# Designing a minibinder for V-type ATP synthase subunit F

The target is V-type ATP synthase subunit F from *Clostridium thermarum*.

Target sequence: MKTFLISDNVDTYVGLRIAGINGIVLHNKDEIEFIMDKLIQDKELGIIILTEKAAAVVQDKLREIKLRSTLPLIVEIPDRHGSYKGKDAMLNYIKDSIGLKI

Starting binder: DDSFSAEERYGVLVKAILSADSPRAAKALLEAAVEQIKKNGKVKELKELLEYMIEQVKEALEEDPDNPDIAPKARKLLKILEEVLEEVEEEES

The predicted pose of the binder on its target:
């Protein structure tokens, strides 16, 4: 099952590329929608990942895709600045995931 | 390539996994990354990171197991993490 990232920023793109996930950095609504249209035609694609900012630009298109009730699944990830180094970095991921703010 | 910590290497992937709405989406994200992680020889490092996260969630539950704002979400998160760890262990061979 293939996965593809649409990111508003290079740091998120690099972070997922290091983990082996392909993607593209785009900012423009028309370009993001064009890529999404190509991705939804790919029958091998299971997941589209978007950064929160990229998703915000194309909310109507995302709603459309979610209504299909088929692949691909949509995952929106928070801003890259929510991650932090140190012994407490993993606790911060956990707190953010369950809705606790520091 | 060993200059990255585990958090730097997998932090965005783990954040995406934890942001997924379901264990199915979380496992699919991991499966998409597995070939690259195996190629880099870092599956053990990812497993240790997931085990650490599971321990932290369990500790949070033990400290306040009846907290209505935390405990339901922590149990859901724990289920996702345990299923993801099972996939990593399956791929570790």
């Amino acid at each position: 099952m293939k996965t593809f990232l649409i990111s508003d920023n290079v740091d998120t793109y690099v972070g997922l590329r290091i983990a082996g996930i392909n993607g593209i950095v785009l900012h423009n609504k028309d370009e993001i929608e064009f890529i999404m249209d190509k991705l939804i035609q790919d029958k091998e694609l299971g997941i589209i990942i978007l950064t929160e900012k990229a998703a915000a630009v194309v909310q109507d298109k995302l709603r459309e895709i979610k209504l299909r009730s088929t692949l691909p699944l949509i995952v929106e990830i928070p801003d890259r600045h929510g991650s932090y180094k140190g012994k407490d970095a993993m606790l911060n991921y956990i707190k953010d995931s369950i809705g606790l703010k520091i | 390539d060993d200059s990255f910590s585990a958090e730097e290497r997998y932090g965005v992937l783990v954040k995406a996994i934890l942001s997924a709405d379901s264990p199915r989406a979380a496992k699919a994200l991991l499966e998409a990354a597995v070939e690259q992680i195996k190629k880099n020889g870092k599956v053990k490092e990812l497993k240790e990171l997931l085990e650490y996260m599971i321990e932290q969630v369990k500790e949070a539950l033990e400290e306040d197991p009846d907290n209505p704002d935390i405990a339901p979400k922590a149990r859901k998160l724990l289920k996702i993490l345990e299923e993801v760890l099972e996939e990593v262990e399956e791929e570790e061979s």

All structures and binding effects here are computed predictions that experiments would still need to confirm.

## Across the binder's helices and loops

Could Ile37Pro + Met53Gln cost the binder some of its grip? Yes, the predicted grip loosens sharply. Ile37, in helix 2, only grazes the target's Ala19, and Met53, in helix 3, has no stable contact. The variant cannot be placed reliably on the target. Proline disrupts helices, so the damage may lie in the binder's fold, though the swaps cannot be separated. The starting design remains the current lead.

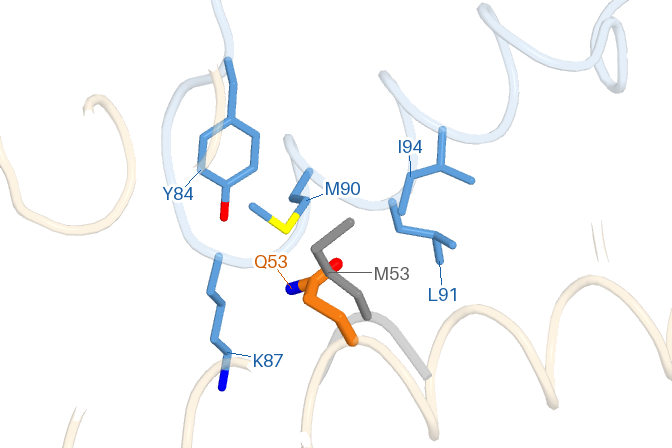
Met53Gln near the target's Met90, Leu91 and Ile94, with the old side chain gray, the new one orange and target residues blue. These views use one predicted model apiece and draw its polar contacts as dashes; some don't hold up in repeat predictions, and the text doesn't count them.

How does binding shift, if at all, with Ser19Val + Gln56Glu? It is predicted to shift downward, so the pair is dropped. Ser19, in helix 1, brushes the target from Val75 to Pro78, while Gln56, in helix 3, rests on the target's Ile94. No dependable pose emerges. Losing a small hydroxyl side chain or setting a charge against isoleucine could be responsible.

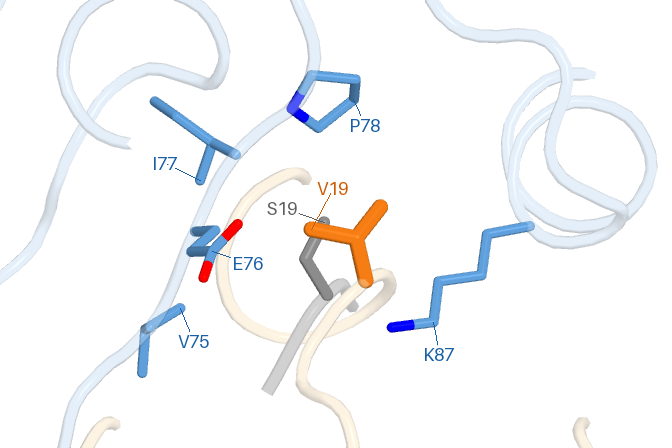
Ser19Val beside the target's Val75, Glu76, Ile77 and Pro78.

Does Lys15Leu + Leu29Tyr improve binding? No, it makes predicted binding much worse, and the current lead stands. Lys15, in helix 1, lies against the target's Pro78 and Tyr93, and Leu29, in helix 2, meets its Ile47 and Ile49. The variant's placement is uncertain. Leucine lacks lysine's reach, and tyrosine may fit poorly against those strand isoleucines.

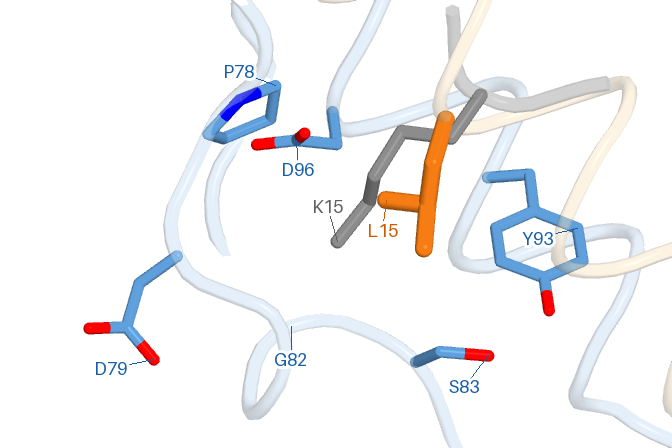
Lys15Leu laid onto the earlier design's pose, near the target's Pro78, Asp79 and Tyr93.

Is Asp64Glu worth making? Not for binding, since essentially no change is expected. Neither side chain at this loop position holds a contact with the target, and the charge is the same. The current lead keeps its aspartate.

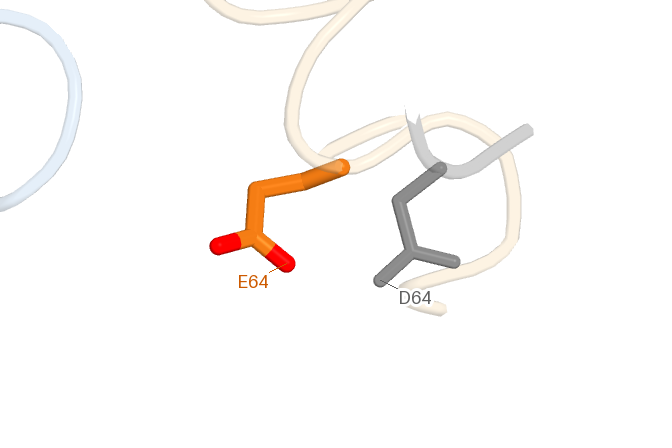
Asp64Glu, with the old binder laid onto the new pose and no target residue close enough to draw.

In what direction, if any, would Leu13Phe + Ile37Met move binding? Steeply downward in the prediction, so both are discarded. Leu13, in helix 1, sits against the target's Leu16 and Ala19, and Ile37 skims the same alanine. The variant has no trustworthy pose. A rigid ring might crowd this meeting of helices, but the methionine could also contribute.

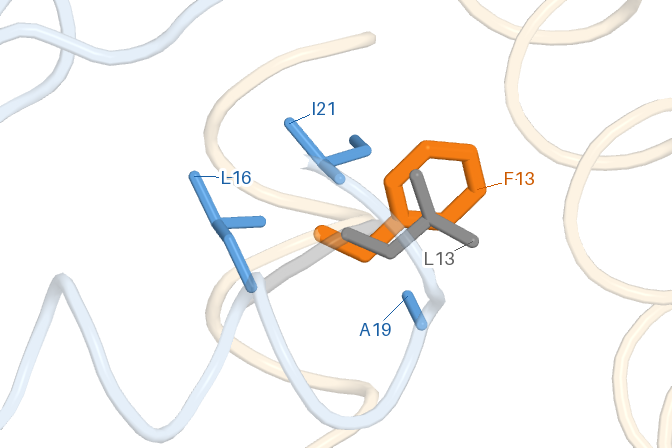
Leu13Phe beside the target's Leu16, Ala19 and Ile21.

Could Ala28Leu + Lys73Leu weaken the grip? Yes, the modelled grip loosens, and the current lead is unchanged. Ala28, in helix 2, touches the target's Met1 and Ile47. Lys73, in helix 4, lies along the target's Ile98 and hydrogen-bonds to its backbone. Leucine's side chain cannot make that bond, which is one possible cause, although the variant's pose is too uncertain to tell.

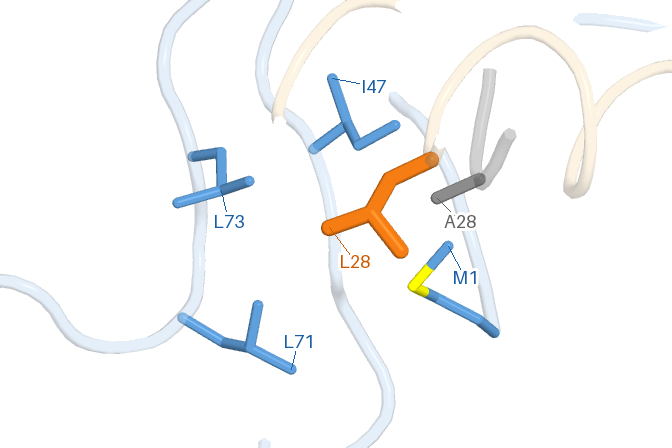
Ala28Leu among the target's Met1, Ile47, Leu71 and Leu73.

## Helix 1 and the middle of helix 2

How does binding shift with Leu18Phe? It is predicted to shift upward. In helix 1, the leucine rests on the target's Ser97, whereas the phenylalanine reaches its Ile94. A broad ring against a hydrophobic side chain plausibly buries more nonpolar surface.

The wider interface adjusts too. The binder's Glu7 and Lys15 gain contact with the target's Met90, and its Glu59 with the target's Leu91, while Lys15 leaves the target's Pro78. This lone swap earns the credit and enters the current lead.

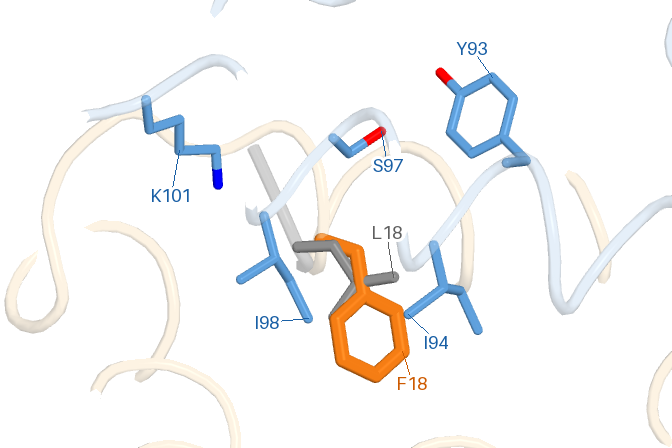
Leu18Phe beside the target's Tyr93, Ile94, Ser97 and Ile98.

Does Arg9Phe + Leu29Phe improve binding? No, computed binding is far worse, and neither is kept. Arg9, in helix 1, now only skims the target's Ile18, while Leu29 still meets the target's Ile47 and Ile49. The variant has no reliable placement. A second setback with a ring at position 29 suggests a poor fit there, but both came with another swap.

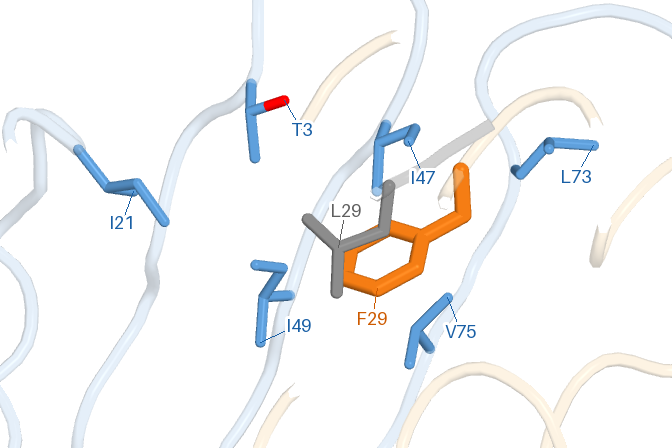
Leu29Phe facing the target's Thr3, Ile47, Ile49 and Val75.

Is Glu7Arg + Leu29Asp worth making? Probably not, as binding is predicted to fall a long way. Glu7, in helix 1, leans on the target's Met90, and the swap reverses its charge. Aspartate at 29 would bring a carboxylate toward the target's isoleucines, where shedding water is costly. With no convincing pose these remain inferences, and the current lead stays.

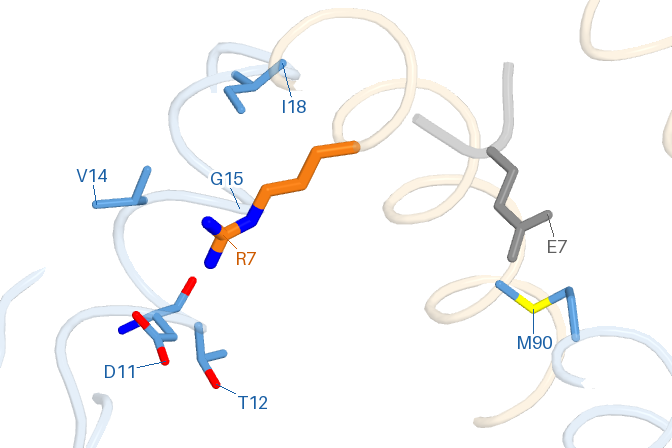
Glu7Arg laid onto the earlier design's pose, near the target's Asp11, Ile18 and Met90.

Which way, if any, would Val14Ile + Asp64Glu move binding? Upward, according to the prediction. Both valine and isoleucine at 14, in helix 1, touch the target's Met90, with isoleucine offering more nonpolar surface. In the current lead, Asp64 has a salt bridge to the target's Lys95. The longer glutamate keeps it and also lies against the lysine.

Asp64Glu was neutral earlier, but it had no partner then, so that result cannot assign this gain to Val14Ile. Both swaps are carried forward.

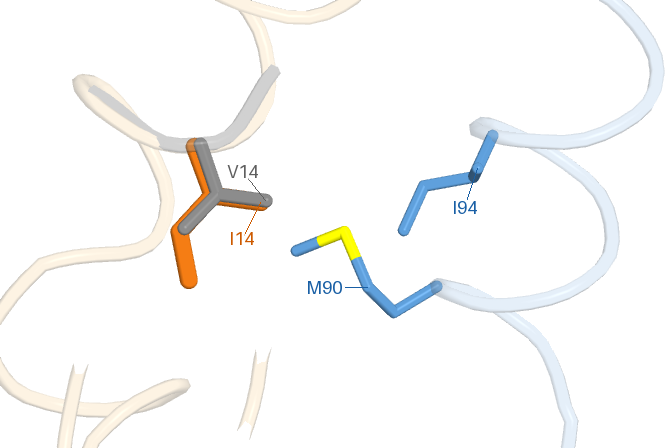
Val14Ile next to the target's Met90 and Ile94.

Could Glu7Met + Leu29Ile cost the binder some grip? Yes, a great deal in the prediction, so the pair is set aside. Met7 only grazes the target's Met90, where glutamate made firmer contact. Ile29 keeps the target's Ile47 and Ile49 and adds its Val75. Elsewhere, the binder's Ser19 leaves the target's Pro78, and Glu64 no longer rests on the target's Lys95, though its salt bridge survives. These modest changes hardly explain so large a drop.

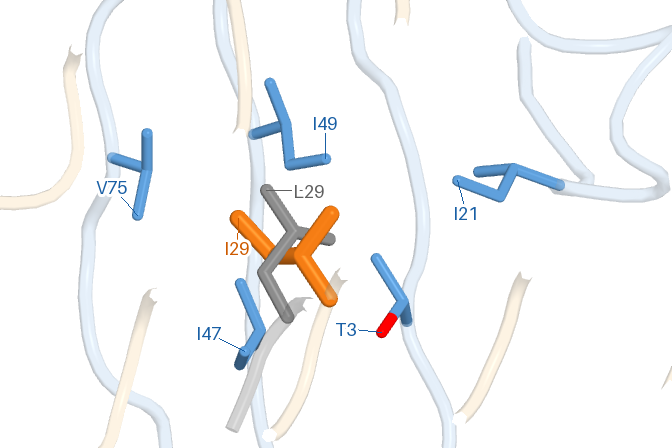
Leu29Ile facing the target's Ile47, Ile49 and Val75.

What happens to binding with Val12Leu + Lys15Met, both in helix 1? It is predicted to shift far downward, and the current lead holds. Leu12 touches the target's Thr12, Gly15 and Leu16, as valine does. Met15 keeps the target's Met90 and Tyr93 and gains a backbone hydrogen bond with Tyr93, but loses lysine's contact with the target's His81.

The binder's Tyr10, Leu13 and Ser19 also part from the target's Ile18, Leu16 and Pro78, respectively. Despite some new contacts, helix 1 may be seated less well.

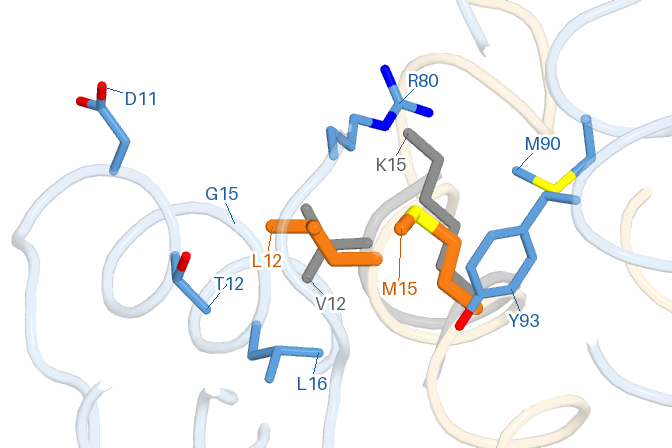
Val12Leu + Lys15Met near the target's Thr12, Gly15, Leu16, Met90 and Tyr93.

## Facing the target's strands

Does Ala28Glu + Glu64Gln improve binding? No, it makes predicted binding much worse, and both are rejected. Ala28 sits on the target's Ile47, whereas glutamate meets its Met1 instead. Neutral Gln64 loses all steady contact, including the salt bridge to the target's Lys95. Giving up either the nonpolar contact or the charge pair could account for the fall.

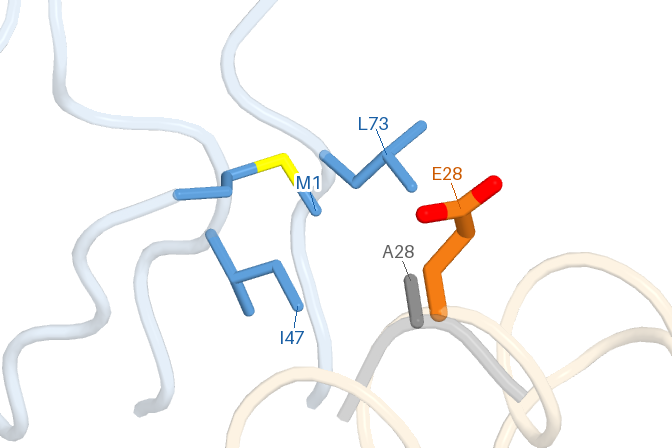
Ala28Glu near the target's Met1, Ile47 and Leu73.

Is Glu7Ala + Ala16Leu worth making? Probably not, since a large loss of binding is predicted. Ala7 loses the target's Met90. In helix 1, Ala16 touches the target's Ile77, and leucine extends to its Leu16, Ile49 and Val75 as well. More contact need not mean a better fit: the larger side chain may wedge the surfaces apart, or the loss at position 7 may dominate. The current lead keeps both original residues.

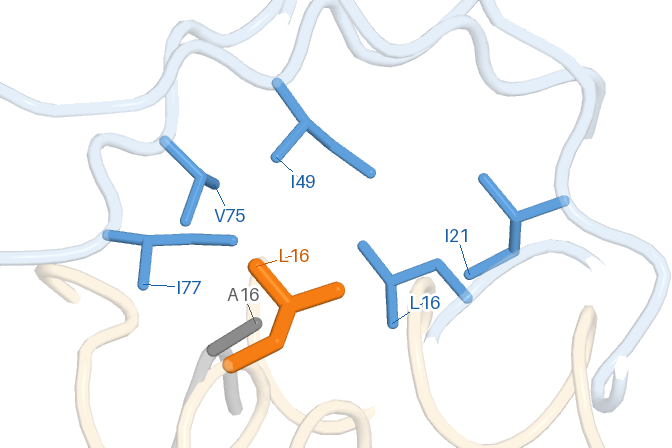
Ala16Leu among the target's Leu16, Ile49, Val75 and Ile77.

In what direction would Ala28Ile + Ala32Asp move binding? Upward, as modelled. Both sit in helix 2. Ile28 keeps alanine's contact with the target's Ile47 and adds its Gly46. Ala32 only brushes the target, but Asp32 lies against its Met1 and Lys2 and hydrogen-bonds to both the backbone and side chain of its Thr3. The binder's Leu29 trades the target's Ile47 for Thr3, and its Ala25 gains the target's Leu73.

A carboxylate likely suits this spot because it finds hydrogen-bond donors. Neither swap is isolated, and the earlier setback with leucine at 28 may reflect its shape or its companion, Lys73Leu. The pair joins the current lead.

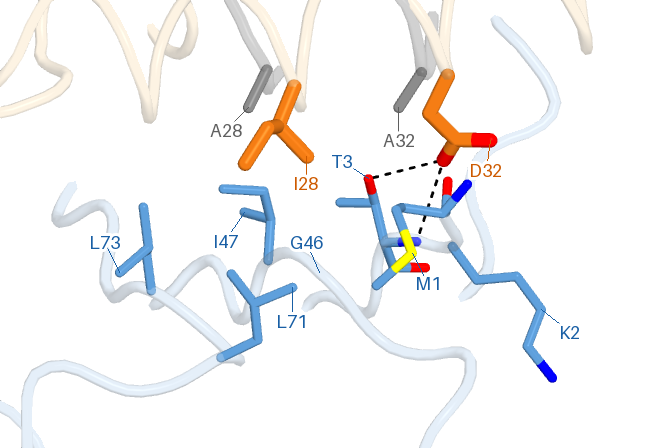
Ala28Ile + Ala32Asp against the target's Met1, Lys2, Thr3, Gly46 and Ile47.

## Helix 1 and the binder's loops

Could Val12Pro + Ile70Thr loosen the grip? Yes, severely in the prediction, so neither is adopted. Pro12 keeps the target's Gly15 and Leu16 but loses its Thr12. In a binder loop, Ile70 skims the target's Lys95, Ile98 and Gly99, while threonine settles on Ile98. The binder's Glu64 loses its salt bridge to Lys95, and its Gln56 loses a hydrogen bond to the backbone of the target's Leu91. These polar losses may compound strain from a proline in helix 1.

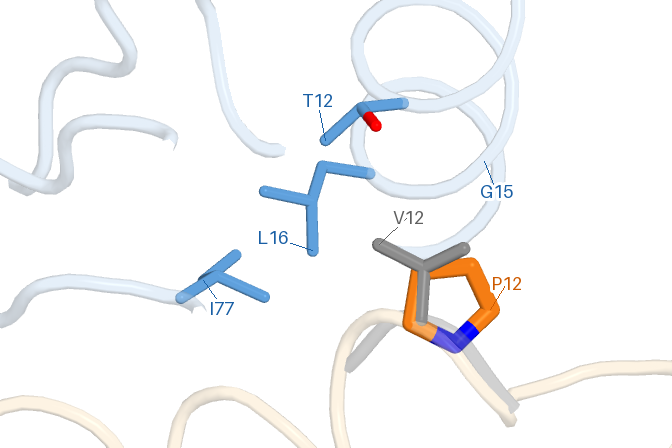
Val12Pro near the target's Thr12, Gly15, Leu16 and Ile77.

How does binding shift with Val12Pro + Glu59Ile? It is expected to shift downward, leaving the current lead in place. Pro12 again loses the target's Thr12. In helix 3, Ile59 rests on the target's Leu91 just as glutamate does, and the binder's Gln56 again loses its hydrogen bond. Any benefit from the more hydrophobic side chain is not enough to rescue the pair.

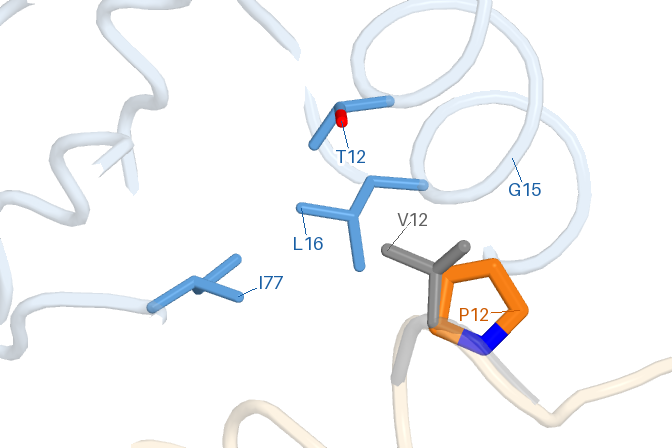
Val12Pro beside the target's Thr12, Gly15 and Leu16.

Does Ala20Leu + Glu63Ser improve binding? No, predicted binding is worse, and the pair is dropped. In the loop after helix 1, leucine turns alanine's glancing touch on the target's Val75 into firmer contact. In helix 3, serine replaces Glu63's salt bridge to the target's Lys95 with a hydrogen bond. Gln56's hydrogen bond disappears too, so weaker polar anchoring may outweigh the added packing.

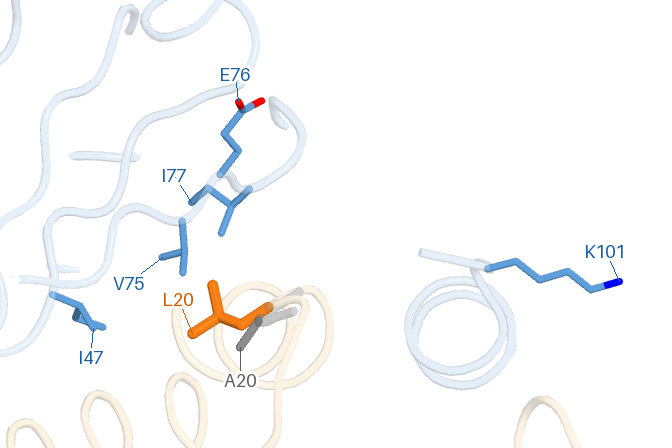
Ala20Leu near the target's Val75, Glu76, Ile77 and Lys101.

Is Val12Pro worth making alone? Probably not, because binding is predicted to fall. Contact with the target's Thr12 goes again, the binder's Leu13 leaves the target's Leu16, and its Glu59 comes near the target's like-charged Asp88. Proline lacks the backbone hydrogen that a helix uses, so it may distort helix 1. This swap is harmful by itself in the model, and the steeper fall with Ile70Thr suggests an extra cost from that companion. The current lead stands.

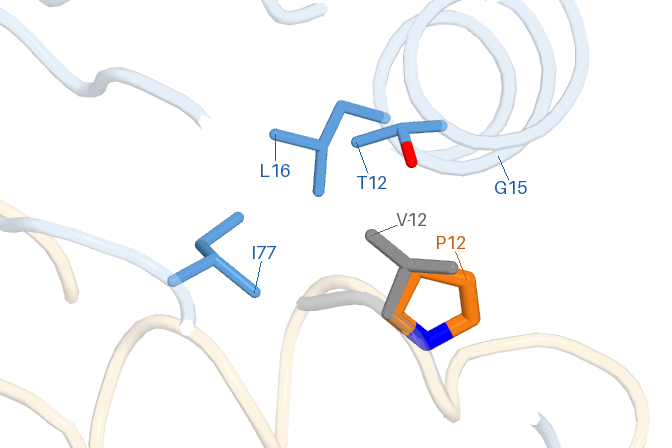
Val12Pro shown with the target's Thr12, Gly15, Leu16 and Ile77.

## What this target wants from a binder

The best design overall carries Val14Ile + Leu18Phe + Ala28Ile + Ala32Asp + Asp64Glu. It is predicted to bind far better than the starting design, and its interface is modelled with confidence.

Final binder: DDSFSAEERYGVLIKAIFSADSPRAAKILLEDAVEQIKKNGKVKELKELLEYMIEQVKEALEEEPDNPDIAPKARKLLKILEEVLEEVEEEES

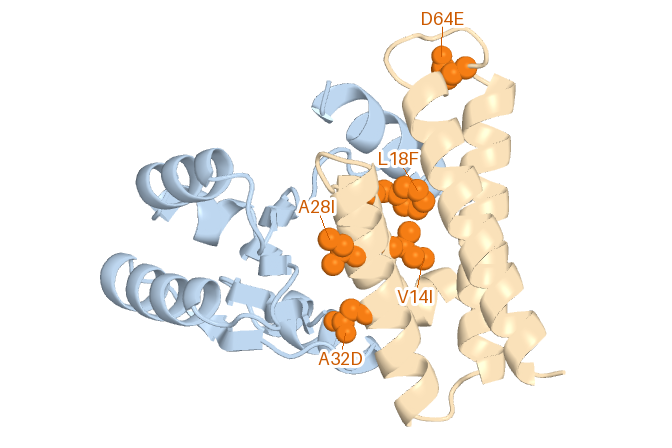
The final complex, with the target pale blue, the binder pale orange and side chains that differ from the start as orange spheres.

The predictions favor nonpolar cover for the target's helix from Met90 to Ile98. The clearest gain is the binder's Phe18, which ends up against the target's Ile94 and Ile98. The binder's Glu7, Ile14, Lys15 and Tyr52 surround the target's Met90, and its Lys73 and Leu77 cover Ile98. Acidic residues at binder positions 63 and 64 pair with the target's Lys95, while the binder's Gln56 hydrogen-bonds to the backbone of the target's Leu91.

Around the target's Gly15, Leu16 and Ile77, the predictions favor keeping the binder's compact aliphatic residues: Val12, Leu13 and Ala16. Along the target's strands, they favor the binder's Ile28 against Ile47, its Leu29 against Ile49, and its Asp32 hydrogen-bonding to Thr3.

They argue against proline in the binder's helices, replacing Leu29, enlarging positions 12, 13 or 16, and removing the acids that face the target's Lys95. Apart from Val12Pro, these cautions rest on paired swaps, so the blame on any one residue is tentative.